# Shaping a nanobody against the phosphocarrier protein HPr

This site on HPr, a bacterial phosphocarrier protein, poses a problem of mixed chemistry. Its helices and loops set small and branched nonpolar side chains beside charged arginine, glutamate and lysine. A binder has to cover the greasy surface without stranding those charges away from water or a polar partner.

The target sequence is: MLSQEVVIRNRSGLHARPAACFVEEAKRFQCDLSIDLEGRKGNCKSVISLLKLGINAGATVRIEAAGCDEEAALSGLIAVLNRLTANEGES

The starting nanobody (VHH) sequence is: EVQLLESGGGEVQPGGSLRLSCAASGFTVSSSNMSWYRQAPGKQREWVSTIDPDGSTHYAESVKGRFTISRDNAKNTLYLQMSSLRAEDTAVYYCAKFDHYPDKIYSEILDYWGQGTLVTVKP

A model of the two together, with the target as the first chain:
């Protein structure tokens, strides 16, 4: 299992298209992928799960990956988050 | 071309009810994940509710039990029935459609939001 804390910096947070993009990246991997916001856990492969968390710009989340491709998955999700920030700018 | 037009907002007393409508064109509401969002003055946009293509409904904890999302496929219209309204529900309410196109980038895709409809719950 791998985990990493990350600050969500894109202006929209993980809502709408940013959430969909994050989920589509997560679905590419076989491992279990979870995201934690202040002790509330969500499934990185479910848009509804992310929306229920309410992940806004400035939030600190912990992404956990457990499985055969956990390193690639964690790296891929971090890359999507960086791309979201580059495209939207910071809040 | 996708267009979303919200209506039904207005001023209500605490405990009152409103029904918001979102007339859609350019796509079929039953084929998409349809959502309501809201934005209060000075706050970030907040997810309210989603209805999936299969009809499953989902709600933010702050509105669960008070709001009901539904759709009328014949009219291609999304609804939000709001009851037991509180001052904290005061916001501009937006209808939204989200697609799963992993090969698209943000700068090439227009947001699928309407202009919003204002709901004011008096203090």
């Amino acid at each position: 299992m791998l985990s990493q804390e990350v600050v969500i910096r894109n202006r929209s947070g993980l809502h709408a298209r940013p959430a969909a993009c994050f989920v589509e990246e997560a679905k590419r991997f076989q491992c279990d992928l979870s995201i934690d916001l202040e002790g509330r856990k969500g499934n990185c492969k479910s848009v509804i799960s992310l929306l229920k968390l309410g992940i806004n710009a400035g939030a600190t989340v912990r992404i956990e990956a457990a499985g055969c491709d956990e390193e690639a998955a964690l790296s891929g999700l971090i890359a999507v988050l960086n791309r979201l920030t580059a495209n939207e700018g910071e809040s | 071309e996708v267009q979303l037009l919200e209506s039904g907002g207005g001023e209500v007393q605490p405990g009152g009810s409103l029904r918001l409508s979102c007339a859609a064109s350019g796509f079929t509401v039953s084929s998409s994940n349809m959502s309501w969002y809201r934005q209060a003055p000075g706050k970030q946009r907040e997810w309210v509710s989603t209805i999936d293509p299969d009809g499953s409904t989902h709600y933010a904890e702050s509105v669960k039990g008070r709001f009901t999302i539904s759709r009328d496929n014949a009219k291609n219209t999304l609804y939000l029935q709001m009851s037991s309204l509180r001052a904290e529900d005061t916001a501009v309410y937006y209808c939204a459609k989200f697609d799963h196109y992993p090969d698209k980038i943000y700068s090439e895709i227009l947001d699928y939001w309407g202009q919003g409809t204002l709901v004011t719950v008096k203090p």

All structures and binding outcomes here come from computational prediction, and none has been measured. Residues are numbered sequentially along each chain, not by an antibody scheme. Each round compares a variant with the reference, meaning the best design so far.

## Round 1: Y106F

Does Y106F confer improved recognition of the target? No, predicted recognition is about the same, and the starting design remains the reference.

Tyr106, in the binder's CDR3 loop, rests against target Cys21. Phenylalanine, which lacks the hydroxyl, keeps that contact and adds target Arg83 and Leu84, while binder Pro102 leaves target Glu24. The gains and the loss may offset each other.

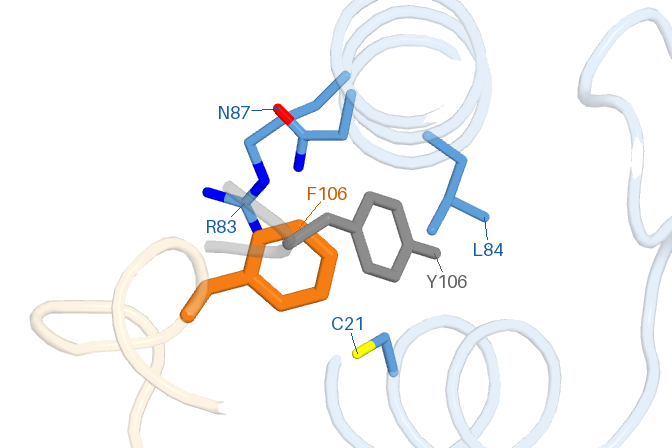
Y106F is shown with the old side chain in gray, the new one in orange, and target Cys21, Arg83, Leu84 and Asn87 in blue. In every panel, a dashed line is a polar contact in that particular model; a bond that most other predictions lack is treated as absent in the text.

## Round 2: Y106L

Is the effect of Y106L on predicted affinity enhancing, neutral or detrimental? Neutral, so the swap is not kept.

Leucine meets target Cys21 and Arg83, and binder Pro102 again parts from target Glu24. Since an aliphatic side chain serves about as well as tyrosine or phenylalanine, this position seems not to need an aromatic ring.

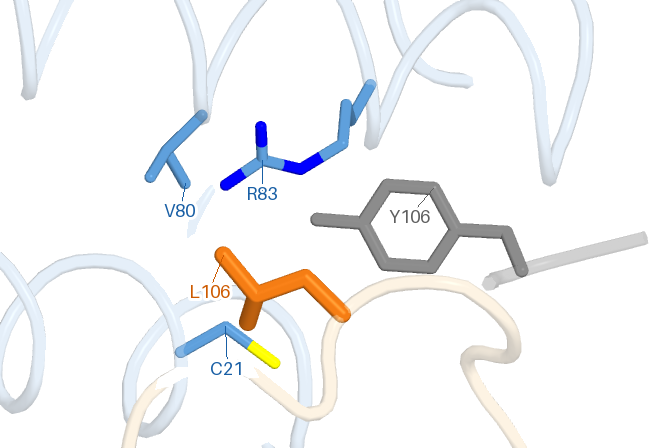
Y106L is shown with target Cys21, Val80 and Arg83.

## Round 3: H58M and F98V

Should the pairing of H58M and F98V be adopted or avoided? Avoided, because predicted binding drops.

In the reference, His58 in CDR2 lies against target Ile48, and Phe98 in CDR3 covers target Ala16. The variant cannot be placed reliably, so its contacts are unknown. Trading flat rings for a flexible chain and a short branched one may loosen the fit, but neither swap can be blamed alone.

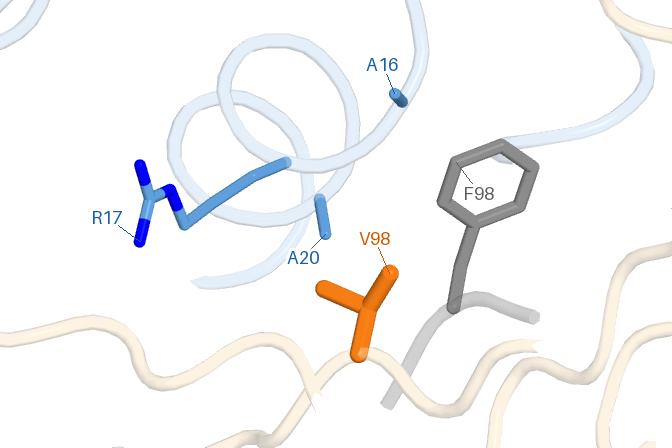
F98V is shown with target Ala16, Arg17 and Ala20.

## Round 4: D99S and Y112F

Judge the variant with D99S and Y112F: does predicted binding climb, hold or drop? It drops, and the reference stands.

Neither Asp99 nor Tyr112, both in CDR3, touches the target steadily, yet removing the carboxylate and the hydroxyl together leaves no dependable pose. The contacts do not explain this. One or both groups might help the loop hold its shape.

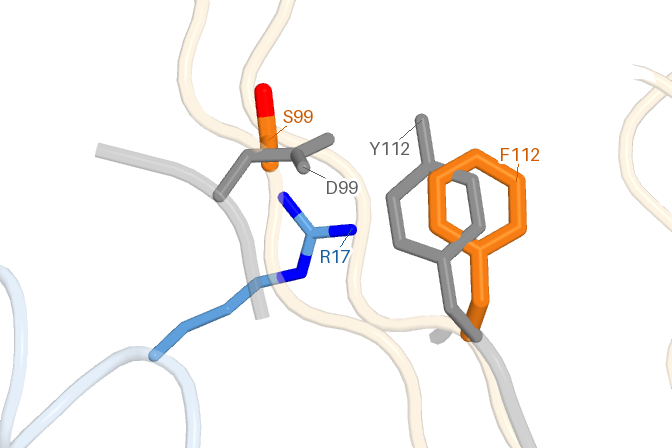
D99S and Y112F are shown with target Arg17.

## Round 5: T50R and Y112R

What is the net effect when the reference takes on T50R and Y112R? A net loss in predicted binding, so neither is kept.

Thr50 in CDR2 sits against target Ile48, whereas binder Tyr112 has no steady partner. The variant's placement is uncertain. A long, charged arginine may suit the nonpolar Ile48 poorly, although the change in CDR3 could also be responsible.

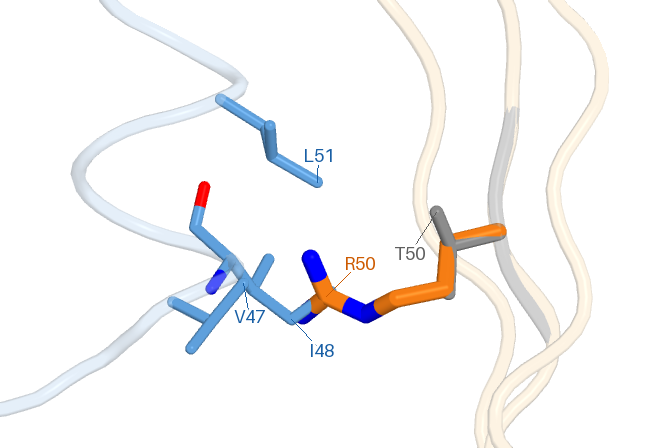
T50R is shown with target Val47, Ile48 and Leu51.

## Round 6: K104M and Y106P

Do K104M and Y106P confer improved recognition of the target? Yes, predicted recognition improves, and this variant becomes the reference.

CDR3 position 104 makes no steady contact as lysine or methionine. At 106, tyrosine's packing against target Cys21 gives way to a backbone hydrogen bond with target Arg17. Binder Ile109 gains target Ala20 and Cys21, and binder His100 replaces Pro102 against target Glu24. Proline restricts the backbone and may settle the loop, but the swaps arrive together and neither can take sole credit.

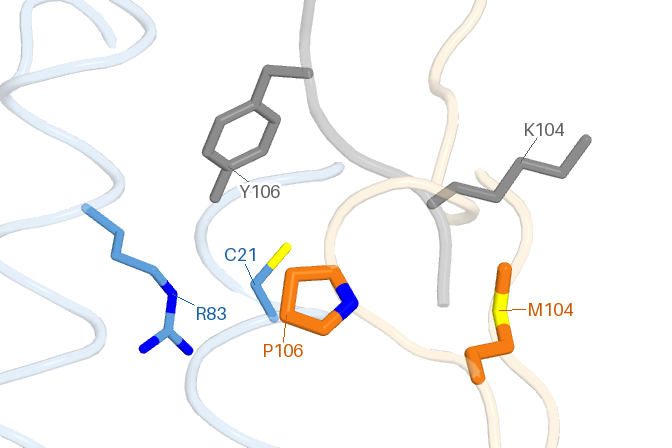
K104M and Y106P are shown with target Cys21 and Arg83.

## Round 7: H100Q

How would you classify H100Q: enhancing, neutral or detrimental? Neutral for predicted affinity, so histidine stays.

His100 in CDR3 contacts target Ala20, Glu24 and Val47 and hydrogen bonds to Glu24. Glutamine retains only the packing against Glu24, and binder Asp111 loses target Ala16. These losses cost little, which suggests that the histidine's hydrogen bond is dispensable.

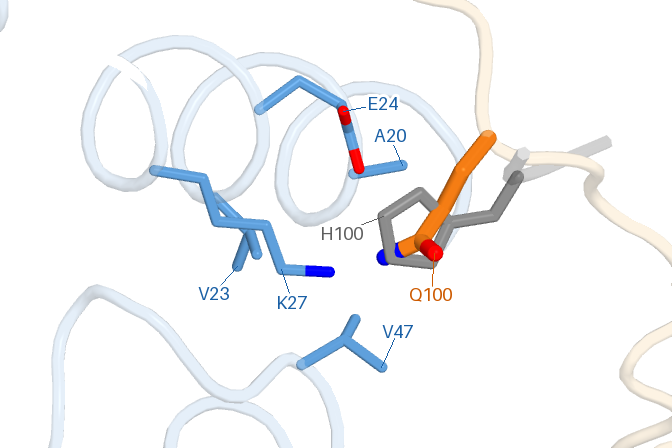
H100Q is shown with target Ala20, Val23, Glu24, Lys27 and Val47.

## Round 8: D111F

Is D111F a swap to take or to avoid? One to avoid, as predicted binding falls sharply.

Asp111 in CDR3 nestles against target Ala16 and Arg17 and hydrogen bonds to the Arg17 backbone. With phenylalanine, no reliable pose emerges. The ring cannot accept that bond, lacks a charge to complement the arginine, and may be too bulky for the space.

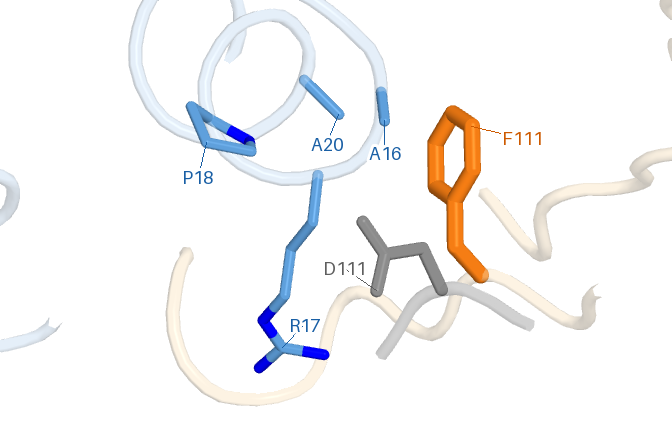
D111F is shown with target Ala16, Arg17, Pro18 and Ala20.

## Round 9: I109V

Judge the I109V variant: which way, if any, does predicted binding move? It drops, so isoleucine is retained.

Ile109 in CDR3 lies across target Arg17, Ala20 and Cys21, and its backbone hydrogen bonds to Arg17. Valine preserves only the Arg17 interactions, and the bond from binder His100 to target Glu24 disappears. One carbon shorter, valine probably lacks the reach to cover the small helix residues.

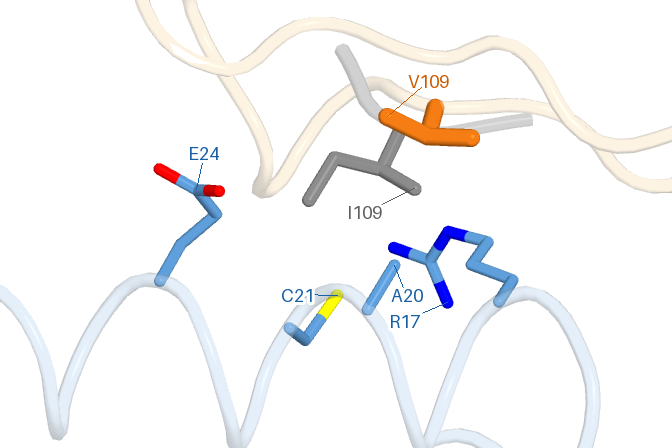
I109V is shown with target Arg17, Ala20, Cys21 and Glu24.

## Round 10: I109Q

What is the net effect of giving the reference I109Q? A net loss in predicted binding, and the swap is discarded.

Glutamine only grazes target Arg17, giving up isoleucine's packing and backbone bond, and binder His100 again loses its bond to target Glu24. In the binder's framework, Gln44 trades a hydrogen bond to the target's Ala57 backbone for one to Asn56. Taken with valine, this suggests that position 109 needs both reach and nonpolar character.

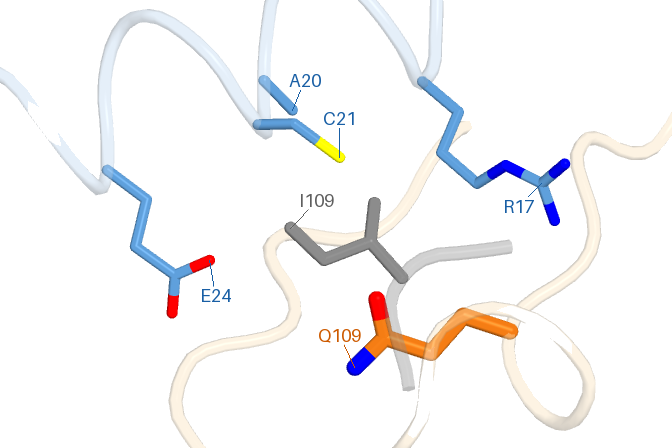
I109Q is shown with target Arg17, Ala20, Cys21 and Glu24.

## Round 11: F98Y

Does F98Y improve recognition of the target? No, modelled recognition is essentially unaffected, and phenylalanine stays.

Either ring at this CDR3 position covers target Ala16, Ala20 and Val47. The ring appears to do the work on this nonpolar patch, while the added hydroxyl is tolerated without forming a new bond to the target.

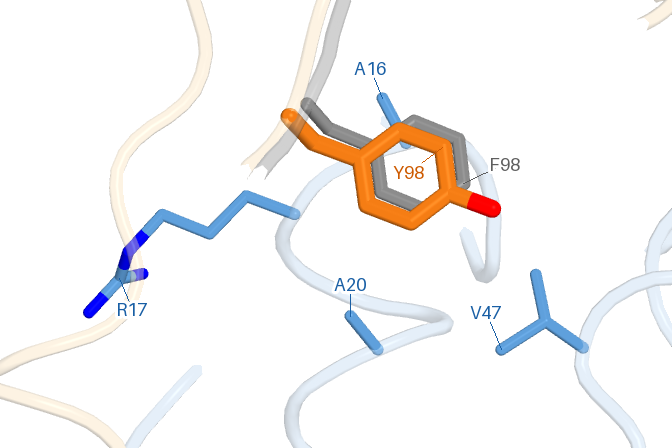
F98Y is shown with target Ala16, Arg17, Ala20 and Val47.

## Round 12: N33Y

Is N33Y enhancing, neutral or detrimental for predicted affinity? Enhancing, and the swap is carried into the new reference.

Asn33 in CDR1 has no lasting contact with the target, but tyrosine reaches target Val47. A large ring in place of a short polar amide probably helps by burying more of that hydrophobic side chain.

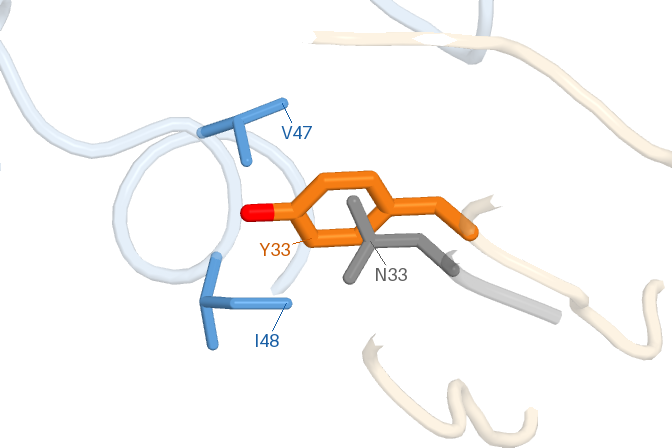
N33Y is shown with target Val47 and Ile48.

## Round 13: D111A

Should D111A be kept or avoided? Avoided, because predicted binding is far weaker.

Alanine removes the binder carboxylate that sits by target Ala16 and bonds to the Arg17 backbone, and the complex can no longer be modelled with confidence. With small alanine and large phenylalanine both faring so badly, crowding alone is an unlikely cause. Loss of aspartate's polar chemistry fits both results.

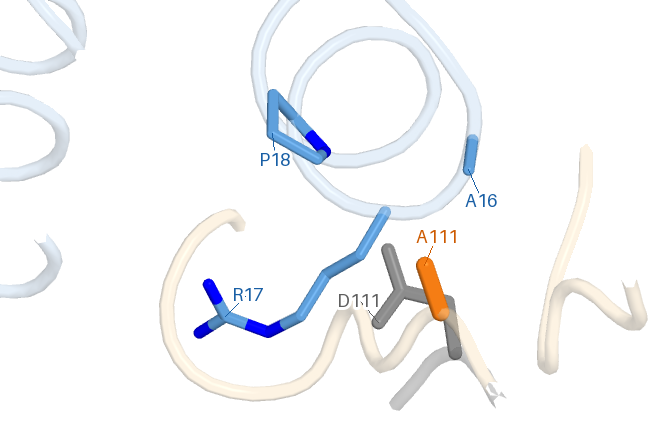
D111A is shown with target Ala16, Arg17 and Pro18.

## Round 14: P106N

Judge the P106N variant: does predicted binding rise, fall or hold steady? It falls, and proline remains.

Binder Pro106 only brushes target Arg17 and Cys21 in this reference, and asparagine makes no steady contact. The pose shifts, however: binder Ile109 loses target Ala20 and Cys21, while binder Gln44 gains a hydrogen bond to target Asn56. Because Met104 is unchanged, this supports a role for proline itself, plausibly in shaping the loop.

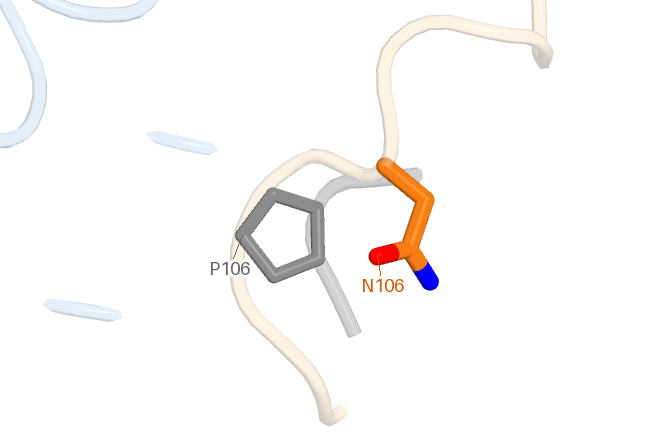
P106N is shown with no target residue near enough to be drawn.

## Round 15: H100M

What net effect does H100M have on the reference? A net gain in predicted binding, making this variant the new reference.

Like histidine, methionine at this CDR3 position contacts target Ala20, Val23, Glu24 and Val47, but it forms no hydrogen bond to Glu24. The contacts alone do not explain the gain. A flexible nonpolar chain may fit this largely hydrophobic patch better than polar histidine or glutamine.

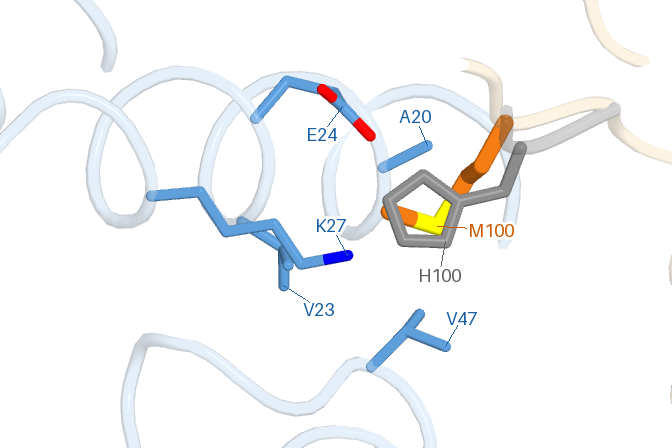
H100M is shown with target Ala20, Val23, Glu24, Lys27 and Val47.

## Round 16: P106A and D111L

Do P106A and D111L confer improved recognition of the target? No, predicted recognition worsens greatly, and both are set aside.

Binder Pro106 lightly touches target Arg17, while binder Asp111 contacts target Ala16 and Arg17 and bonds to the latter's backbone. The variant has no trustworthy placement. Earlier rounds make the missing aspartate the likelier cause, but losing proline may contribute.

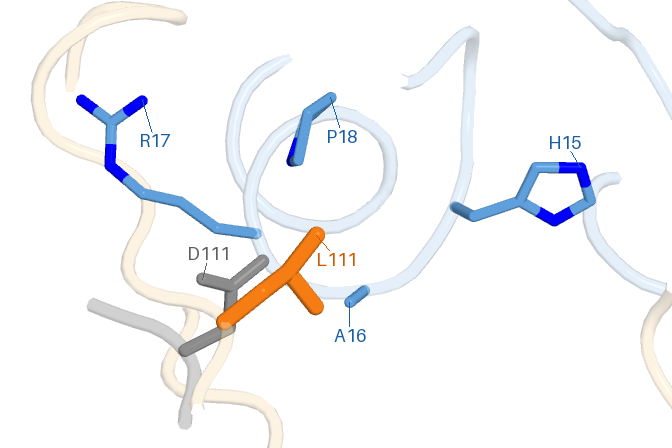
D111L is shown with target His15, Ala16, Arg17 and Pro18.

## Round 17: Y101L

Would you class Y101L as enhancing, neutral or detrimental? Neutral for predicted affinity, leaving the reference unchanged.

Tyr101 in CDR3 makes only glancing contact with target Glu24, and leucine does the same. In this pose, the ring and its hydroxyl seem to add little.

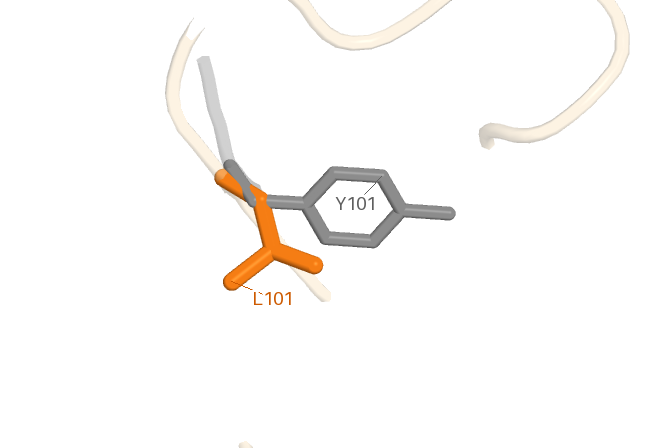
Y101L is shown with no target residue close enough to appear.

## Round 18: L110E

Should L110E be adopted or avoided? Adopted, since it boosts predicted binding and gives a new reference.

Leucine and glutamate alike only skim target Arg17 from this CDR3 position. Elsewhere, binder Phe98 gains target Leu51, binder Tyr101 hydrogen bonds to Arg17, and binder Met104 settles against that arginine, while binder Asp111 leaves target Ala16. A negative charge near Arg17 may be favorable, but the benefit could equally be indirect, through rearrangement of the loop.

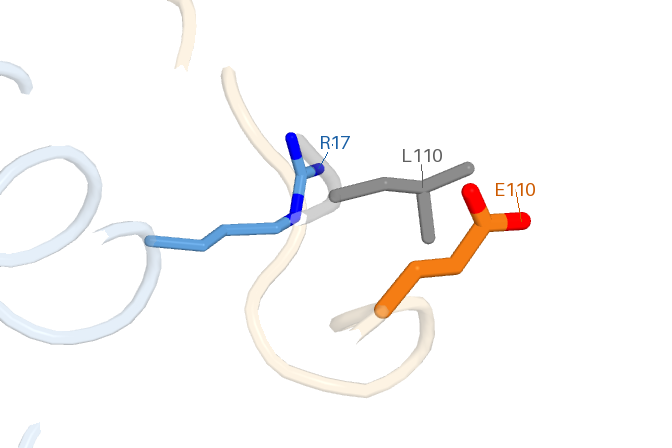
L110E is shown with target Arg17.

## The best design

The overall best carries N33Y, H100M, K104M, Y106P and L110E. It is predicted to bind far better than the start, and its interface is modelled with confidence.

Its sequence is: EVQLLESGGGEVQPGGSLRLSCAASGFTVSSSYMSWYRQAPGKQREWVSTIDPDGSTHYAESVKGRFTISRDNAKNTLYLQMSSLRAEDTAVYYCAKFDMYPDMIPSEIEDYWGQGTLVTVKP

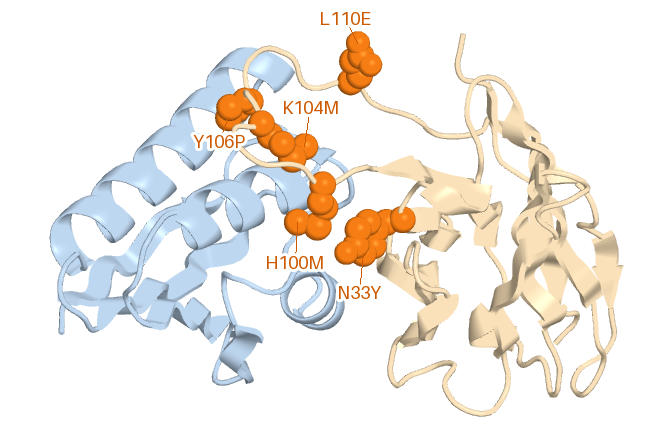
The whole complex is shown with the target in pale blue, the binder in pale orange, and side chains that differ from the start as orange spheres.

## What this target wants from a binder

The predictions favor nonpolar cover for the target's helices. That means an aromatic ring at binder position 98 over target Ala16, Ala20, Val47 and Leu51, methionine at 100 beside target Val23, and tyrosine at 33 on target Val47. Isoleucine is preferred at binder position 109, which finishes against target Arg17 and Pro18.

Around target Arg17, they favor a CDR3 with proline at 106, glutamate at 110 and aspartate at 111. In the best design, Pro106 meets target Cys21, Arg83 and Leu84 and bonds through its backbone to Asn87, while binder Met104 spans target Arg17, Ala20, Cys21 and Glu24. Every variant lacking Asp111 fares far worse, yet in the final model it no longer shows its Arg17 bond and lies near the like-charged target Glu88, so its role there is uncertain.

The binder's framework also carries the interface, though no round tests it: Tyr37 meets target His15 and Ala16, Gln44 meets target Asn56 and Ala57, Trp47 covers target Leu51 and Lys52, and Trp113 rests on target Ala16. In CDR2, Thr50 and His58 lie against target Ile48.

The predictions argue against replacing binder Asp111, shortening Ile109 or making it polar, and exchanging Pro106 for asparagine. They also disfavor H58M with F98V, D99S with Y112F, and T50R with Y112R, each judged only as a pair.